Designing a helical minibinder against an HPt domain

The site on this HPt domain-containing protein from an Alphaproteobacteria bacterium posed a mixed chemical problem. Its leucine, isoleucine and phenylalanine side chains lay among glutamates, histidines and small polar residues, so a binder had to cover greasy surface without stranding the polar groups nearby. All structures and binding effects described here came from a prediction model, not from experiments.

Target: MAAESEALQLIADEFVNSLPERMTAIEMAFDTLAKAPSEADLLNDFYHKVHNLAGSSGTFGFSQFSEIARKILNFLEPSIKGLSPLTDDVIRIVDPVLQELILESRAPVQLEGWL

Starting 71-residue binder: MSPEEESEAKRDRIIRLLLRLVRKMLREDDDEAILEALREAYREAGPEFPLIRKLIERLIDMVEDRMAFRA

Backbone model:
């Protein structure tokens, strides 16, 4: 159990090691979307990237990091579902949440006993 | 080799496999092949490695959710 848990932490470390490249891609997708918010493909690309990050971070016990990512998803959900156009107001709300996510990505907090 | 040493060797082999699969998964590379390998790893681990099995279950769920989201 203890040795098994320690070995599994090596796998969670792979997630942390992936974050710089993934956060760069997410930030670039956001900047591109912000310049053309009516482009459905750009919205889908940004949403999918953040959704994949939220899923993988939650899997490895980074629940706070995952929650920050899910806040972004929640703000985008009406536009993803086609219920409303993506507005500059939503982009302005998402921007600081994304900056919080980027900062947390540099040293994300993992729950003890995450398995 | 003692039973304890055999168990540790099996654990280490499965962990090395999972490291390779997770690296591919995080690069979003070939989800169908990753899913099949995860299912095989789950069967190989057996009930003697409950934490490994639990992680594999979560990885399978995540890959399946990602594949369904793309579909």
């Amino acid at each position: 159990m203890a040795a098994e848990s320690e070995a599994l932490q090596l796998i969670a470390d792979e997630f942390v090691n992936s974050l710089p490249e993934r956060m760069t891609a997410i930030e670039m997708a956001f900047d591109t979307l912000a310049k053309a918010p009516s482009e459905a493909d750009l919205l889908n690309d940004f949403y999918h990237k953040v959704h994949n990050l939220a899923g993988s971070s939650g899997t490895f016990g980074f629940s706070q990091f995952s929650e920050i990512a899910r806040k972004i998803l929640n703000f985008l959900e009406p536009s993803i579902k086609g219920l409303s156009p993506l507005t500059d107001d939503v982009i302005r709300i998402v921007d600081p949440v994304l900056q919080e996510l980027i900062l947390e990505s540099r040293a994300p907090v993992q729950l003890e006993g995450w398995l | 080799m003692s039973p304890e040493e055999e168990s540790e060797a099996k654990r280490d082999r499965i962990i090395r496999l999972l490291l390779r699969l997770v690296r591919k998964m995080l690069r979003e590379d070939d989800d169908e092949a990753i899913l099949e390998a995860l299912r095989e790893a789950y069967r190989e681990a057996g009930p003697e490695f409950p934490l490994i099995r639990k992680l594999i279950e979560r990885l399978i769920d995540m890959v399946e959710d990602r594949m369904a989201f793309r579909a």

Each design was compared with its parent, the best design up to that point. Substitutions were always in the binder, and three-letter names denote target residues unless marked otherwise.

1. Glutamate 28 to valine replaced a loop residue hydrogen-bonded to Asn52, and leucine 55 to isoleucine altered a helix 3 contact with Ile11, Phe60, Trp114 and Leu115. Computed binding went down sharply. The valine found no steady partner, and the isoleucine traded Ile11 and Phe60 for Leu8, suggesting that branching near the backbone fitted this patch poorly.

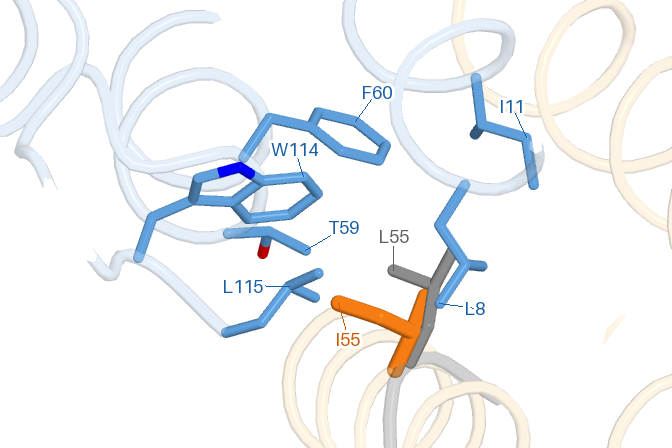
Leucine 55 to isoleucine near Ile11 and Phe60, with the old side chain gray, the new one orange and target residues blue. Only one of the repeated predictions is pictured each time, with dashes for its possible hydrogen bonds; the discussion ignores those that don't recur across predictions.

2. In helix 1, leucine 19 to phenylalanine and arginine 23 to leucine changed residues touching Ile11 and salt-bridging Glu14, respectively. Lysine 54 to alanine and arginine 58 to glutamate changed two neighbors of Leu115, the arginine also hydrogen-bonding to the backbone of Thr59 and Trp114. Predicted binding was greatly reduced. The salt bridge and backbone bonds disappeared; glutamate cannot donate hydrogen bonds to carbonyls, which probably contributed.

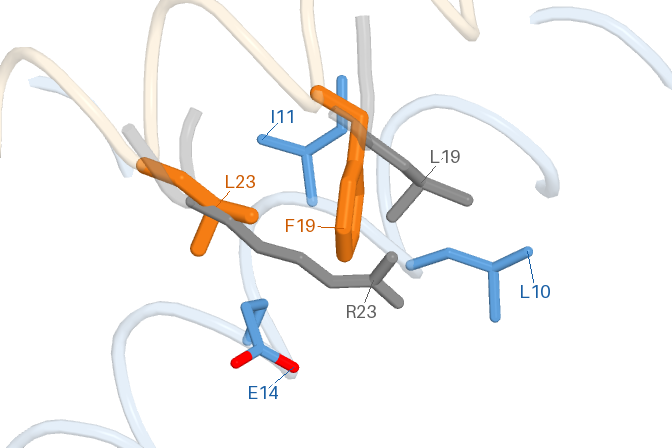
Leucine 19 to phenylalanine and arginine 23 to leucine beside Ile11 and Glu14.

3. Leucine 51 to alanine shortened a side chain touching Met1, Glu4, Ser5 and Leu115, while leucine 55 to arginine put charge against Ile11 and Phe60. The result was a steep fall in computed binding. Alanine only grazed the target, and arginine bonded to the backbone of Trp114 and Leu115, apparently a poor exchange for covering Ile11 and Phe60.

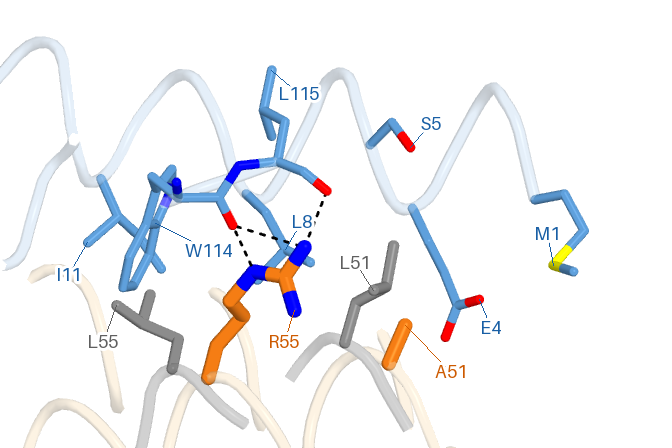
Leucine 55 to arginine and leucine 51 to alanine near Glu4, Leu8 and Leu115.

4. Isoleucine 15 to valine trimmed a contact with Ala7, Leu8 and Ile11, and arginine 23 to glycine removed the partner of Glu14. Predicted binding was essentially unchanged. Valine kept only Ala7 and glycine held nothing, so the salt bridge looked dispensable, perhaps because water competes well for exposed charges.

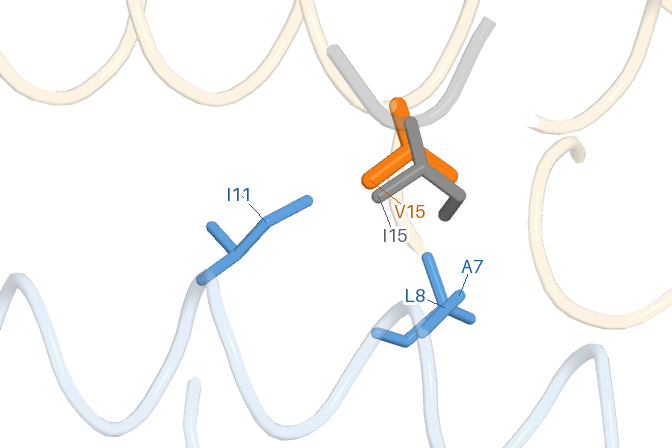
Isoleucine 15 to valine beside Ala7, Leu8 and Ile11.

5. Isoleucine 15 to methionine, by Ala7, Leu8 and Ile11, was paired with leucine 59 to aspartate, against Phe60. Computed binding dropped heavily, and the model could not place the binder reliably. Burying a carboxylate against an aromatic ring was the likelier problem, though the methionine could not be cleared.

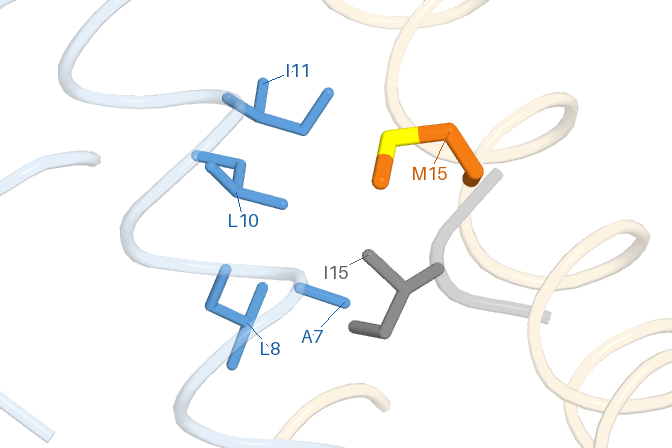
Isoleucine 15 to methionine near Ala7, Leu8 and Ile11.

6. Isoleucine 52 to asparagine changed a residue resting on Glu4 and Leu8, and arginine 58 to tyrosine replaced the donor to the Thr59 and Trp114 backbone. Predicted binding was much reduced, with no trustworthy pose. Tyrosine presumably could not reproduce arginine's spread of hydrogen bonds.

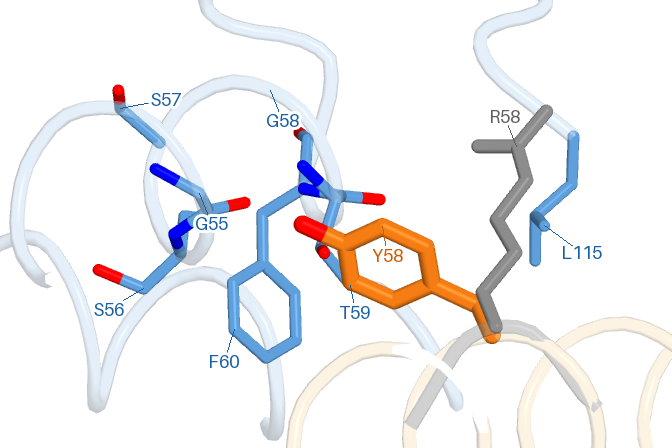
Arginine 58 to tyrosine near Thr59 and Phe60, overlaid on the parent's pose.

7. Leucine 51 to glutamate and isoleucine 52 to threonine changed the start of helix 3, where both residues made backbone hydrogen bonds with Glu4. Computed binding went far down. Threonine hydrogen-bonded to Glu4, but the new glutamate lost Met1, Ser5 and Leu115 and sat against Glu4, where like charges probably repelled.

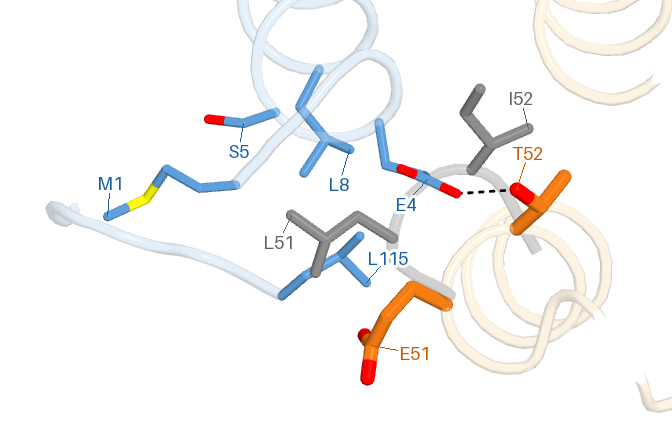
Leucine 51 to glutamate and isoleucine 52 to threonine near Glu4, Ser5 and Leu8.

8. This design combined leucine 51 to tyrosine by Glu4, lysine 54 to tryptophan by Leu115, leucine 59 to serine by Phe60, and phenylalanine 69 to leucine by Tyr47, His48 and His51. Predicted binding was reduced. The new leucine kept those three contacts, but tyrosine held only Glu4, tryptophan found no stable partner and serine scarcely reached Phe60. Thinner packing was a plausible cause.

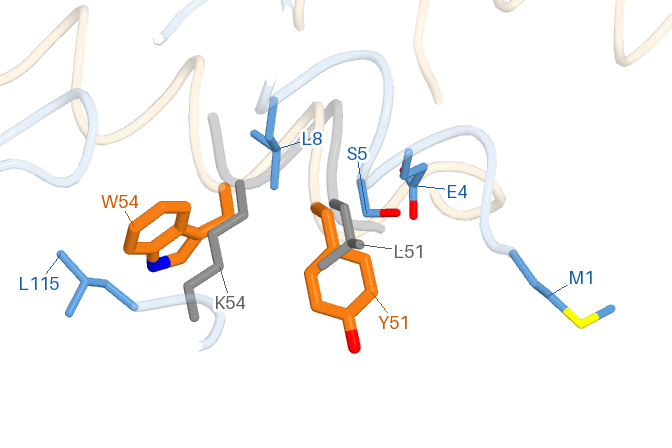
Leucine 51 to tyrosine and lysine 54 to tryptophan near Glu4 and Leu115.

9. Leucine 18 to methionine lay against Ile11, leucine 26 to glutamine against Glu14 and Phe15, and lysine 54 to valine against Leu115; arginine 70 to lysine changed a residue without a steady partner. Computed binding stayed about level. Methionine kept Ile11, valine brushed Leu115 and lysine reached His48. Glutamine bonded to Ser18 and touched Arg22, possibly offsetting its lost packing.

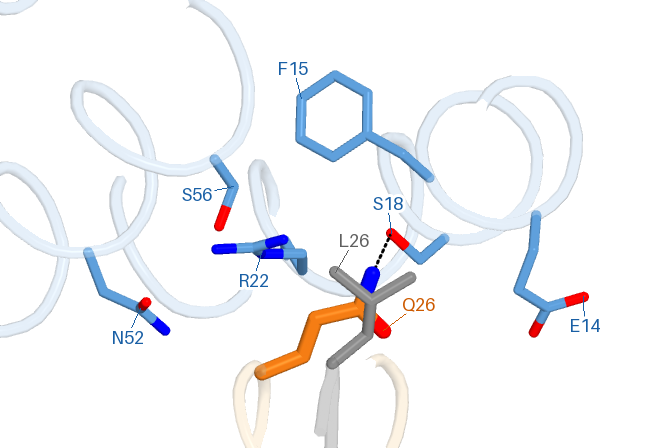
Leucine 26 to glutamine near Phe15, Ser18 and Arg22.

10. Valine 22 to isoleucine, on Ile11 and Phe60, came with phenylalanine 49 to proline and leucine 51 to serine, both on Glu4, and arginine 66 to tyrosine, on Asn52. A large reduction in predicted binding followed. Three replacements kept their partners, but serine made only glancing contact and lost the backbone bond, suggesting that position 51 needed a longer side chain.

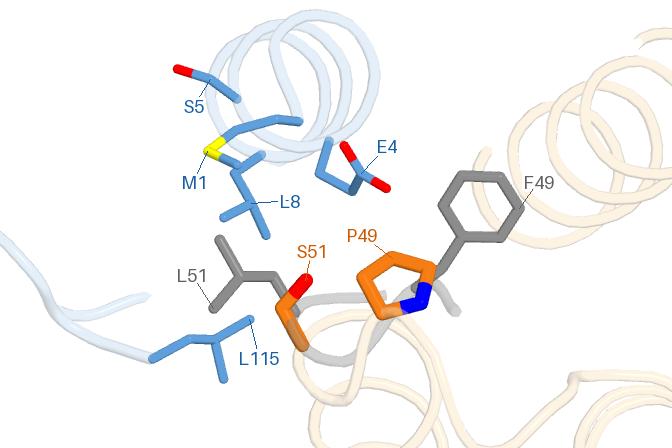
Leucine 51 to serine and phenylalanine 49 to proline near Glu4 and Leu115.

11. Arginine 11 to valine changed a residue skimming Ala3 and Glu4. With it came isoleucine 52 to histidine by Leu8, arginine 58 to tryptophan by Thr59 and Trp114, and arginine 66 to glutamine by Asn52. Computed binding plunged, leaving the pose uncertain. Losing the backbone bonds from position 58 was one candidate explanation among several.

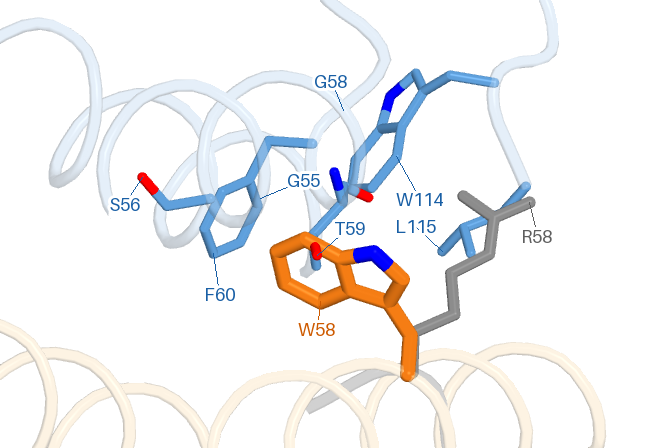
Arginine 58 to tryptophan near Thr59 and Trp114, superimposed on the parent's pose.

12. Leucine 19 to histidine altered a contact with Ile11 and Glu14, and proline 50 to lysine one with Met1. Predicted binding showed no real change. Lysine hardly touched Glu4, while histidine packed against Leu10 and Ile11 and hydrogen-bonded to Glu14, seemingly suiting this boundary between greasy and charged surface.

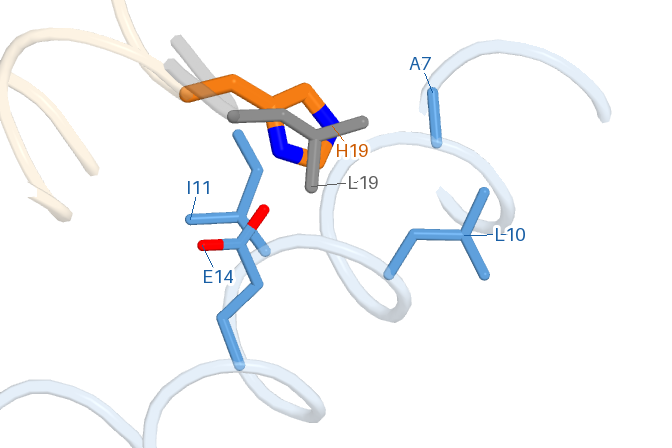
Leucine 19 to histidine beside Leu10, Ile11 and Glu14.

13. Leucine 18 to histidine, leucine 19 to isoleucine and valine 22 to alanine changed three residues around Ile11, the valine also touching Phe60; phenylalanine 49 to tyrosine lay by Glu4. Computed binding went down steeply. Histidine and tyrosine kept their partners, but isoleucine nearly lost Ile11 and alanine missed Phe60, probably loosening helix 1.

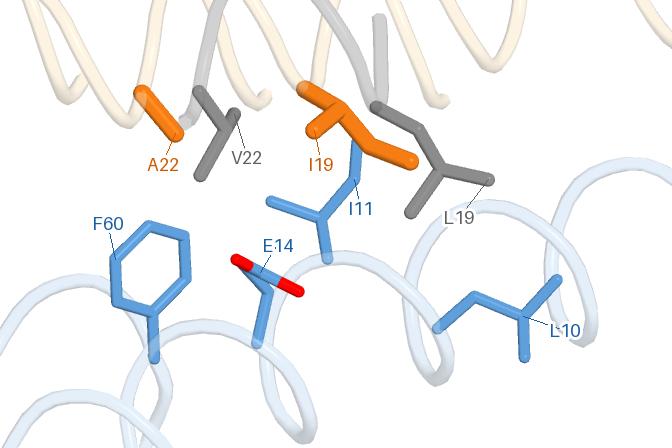
Leucine 19 to isoleucine and valine 22 to alanine near Ile11 and Phe60.

14. Leucine 26 to phenylalanine, on Glu14 and Phe15, was joined by glutamate 28 to aspartate, at Asn52, and by leucine 51 to lysine and isoleucine 52 to threonine, both at Glu4. Predicted binding was improved, and all four were carried into the new parent. The ring added Ser18, Arg22, Ser56 and Phe60, apparently filling space that leucine had left. Aspartate bonded to His48, lysine to Ser5 and threonine to Glu4. Lysine's length and charge plausibly suited Glu4 better than the glutamate of design 7, though no substitution was tested alone.

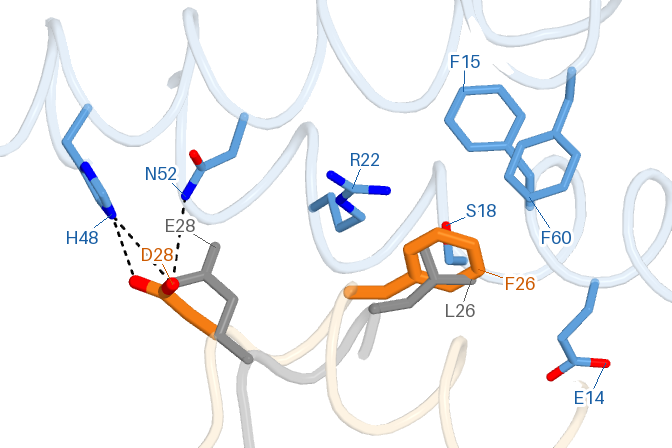
Leucine 26 to phenylalanine and glutamate 28 to aspartate near Phe15, Arg22, His48 and Phe60.

15. Phenylalanine 26 to leucine reversed the substitution by Phe15. It came with phenylalanine 49 to isoleucine on Glu4, arginine 58 to histidine at the Thr59 and Trp114 backbone, and leucine 59 to alanine, lightly touching Thr59 and Phe60. Computed binding fell a long way. Leucine held only Phe15 and Arg22, and histidine made neither backbone bond; both losses probably mattered.

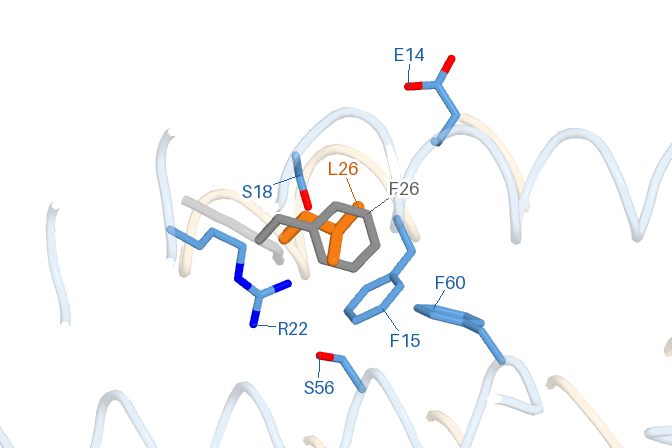
Phenylalanine 26 to leucine near Phe15, Arg22 and Phe60.

16. Leucine 55 to glutamate put an acid against Ile11, Phe60 and Leu115, and arginine 58 to methionine replaced the donor to Thr59 and Trp114. Predicted binding was severely reduced, and no dependable pose emerged. Either buried charge or missing hydrogen bonds could have been responsible.

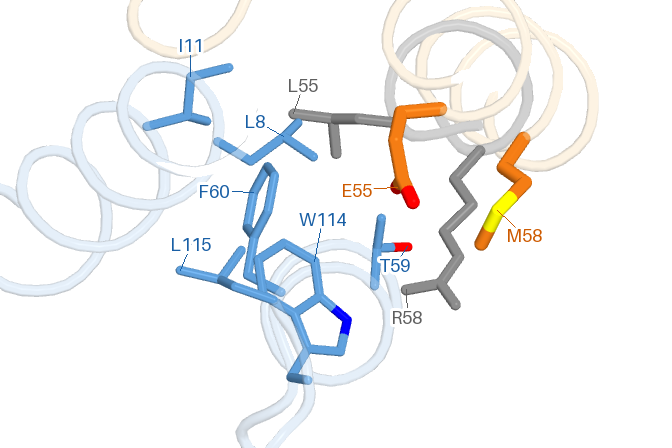
Leucine 55 to glutamate and arginine 58 to methionine near Ile11, Thr59 and Phe60.

17. Methionine 62 to glutamine changed a residue lying on Gly55 and Ser56, and phenylalanine 69 to alanine removed a ring from Tyr47 and His48. Computed binding went up, making this the parent. Glutamine kept both contacts and added a hydrogen bond to Thr59, while alanine touched His51. The amide likely suited this hydroxyl-rich surface, although its effect was not separated from alanine's.

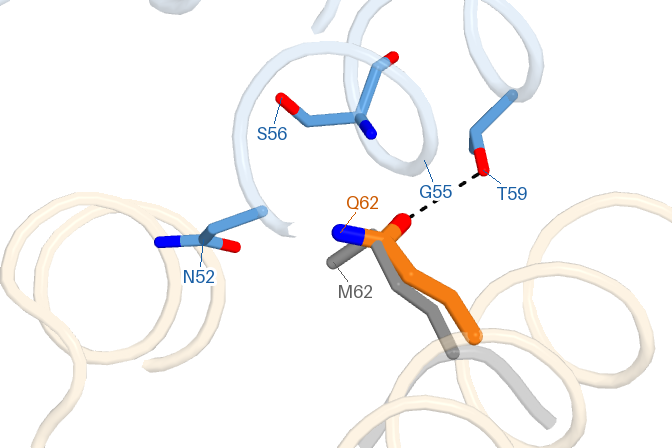
Methionine 62 to glutamine beside Gly55, Ser56 and Thr59.

18. Isoleucine 15 to valine, on Ala7, Leu8 and Ile11, was combined with arginine 66 to tyrosine, which replaced a hydrogen-bond partner of Asn52. Predicted binding held roughly steady, and the parent was kept. Valine retained Ala7 and Ile11 while tyrosine lay against His51 and Asn52, so both positions appeared tolerant.

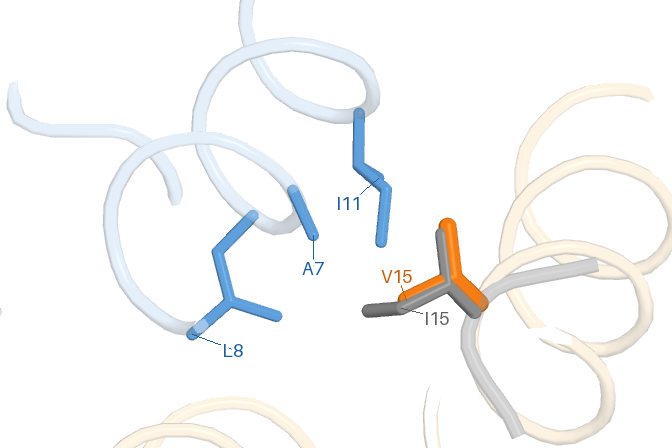
Isoleucine 15 to valine next to Ala7, Leu8 and Ile11.

19. Leucine 18 to phenylalanine and leucine 19 to phenylalanine enlarged two contacts with Ile11. Leucine 55 to phenylalanine lay by Phe60 and Leu115, and arginine 58 to histidine by the Thr59 and Trp114 backbone. Computed binding dropped drastically, without a credible pose. Three added rings may have crowded the interface, compounding the loss of arginine.

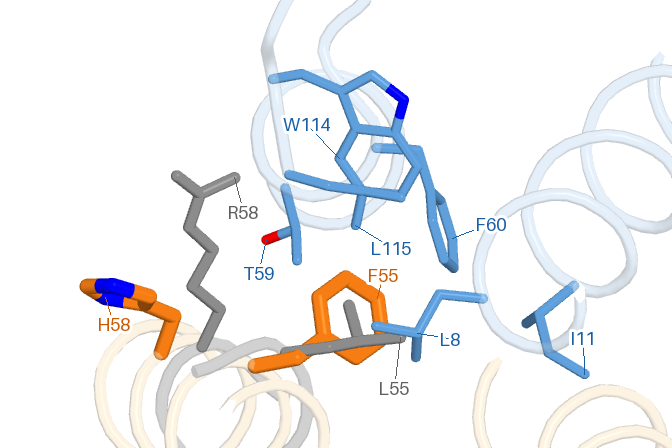
Leucine 55 to phenylalanine and arginine 58 to histidine near Thr59, Phe60 and Leu115.

Design 17 was the best overall, with a confidently modelled interface and better predicted binding than the start. It carried the four substitutions of design 14 plus its own two.

Final binder: MSPEEESEAKRDRIIRLLLRLVRKMFRDDDDEAILEALREAYREAGPEFPKTRKLIERLIDQVEDRMAARA

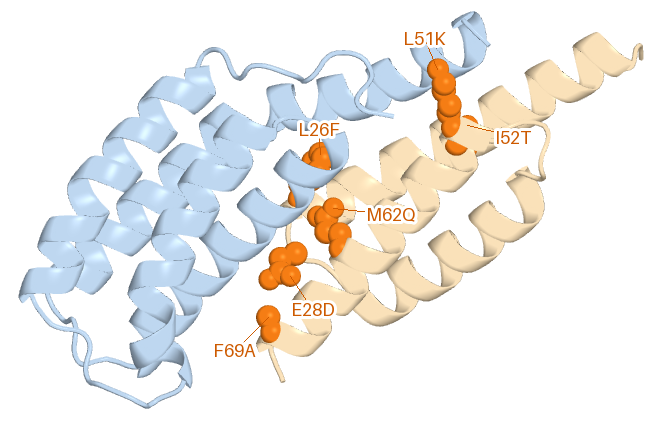
The final complex, with the target pale blue, the binder pale orange and side chains that differ from the start as orange spheres.

The predictions favored a nonpolar center with matched polar edges. The binder's Leu18, Leu19 and Val22 covered the target's Ile11, while the binder's Leu55 met Phe60 and Leu115 and its Arg58 bonded to the Thr59 and Trp114 backbone. Every design replacing binder residue 55, 58 or 59 lost predicted binding, though always alongside other substitutions.

The favored additions to the binder were an aromatic ring at 26 near Phe15, aspartate at 28 for His48, lysine at 51 and threonine at 52 around Glu4, and glutamine at 62 for Thr59, with alanine sufficing at 69. Binder positions 15, 23, 54 and 66 allowed some latitude. The predictions argued against charge at 55 or 59, a tiny or acidic residue at 51, several new rings crowded around Ile11, and giving up the arginine at 58.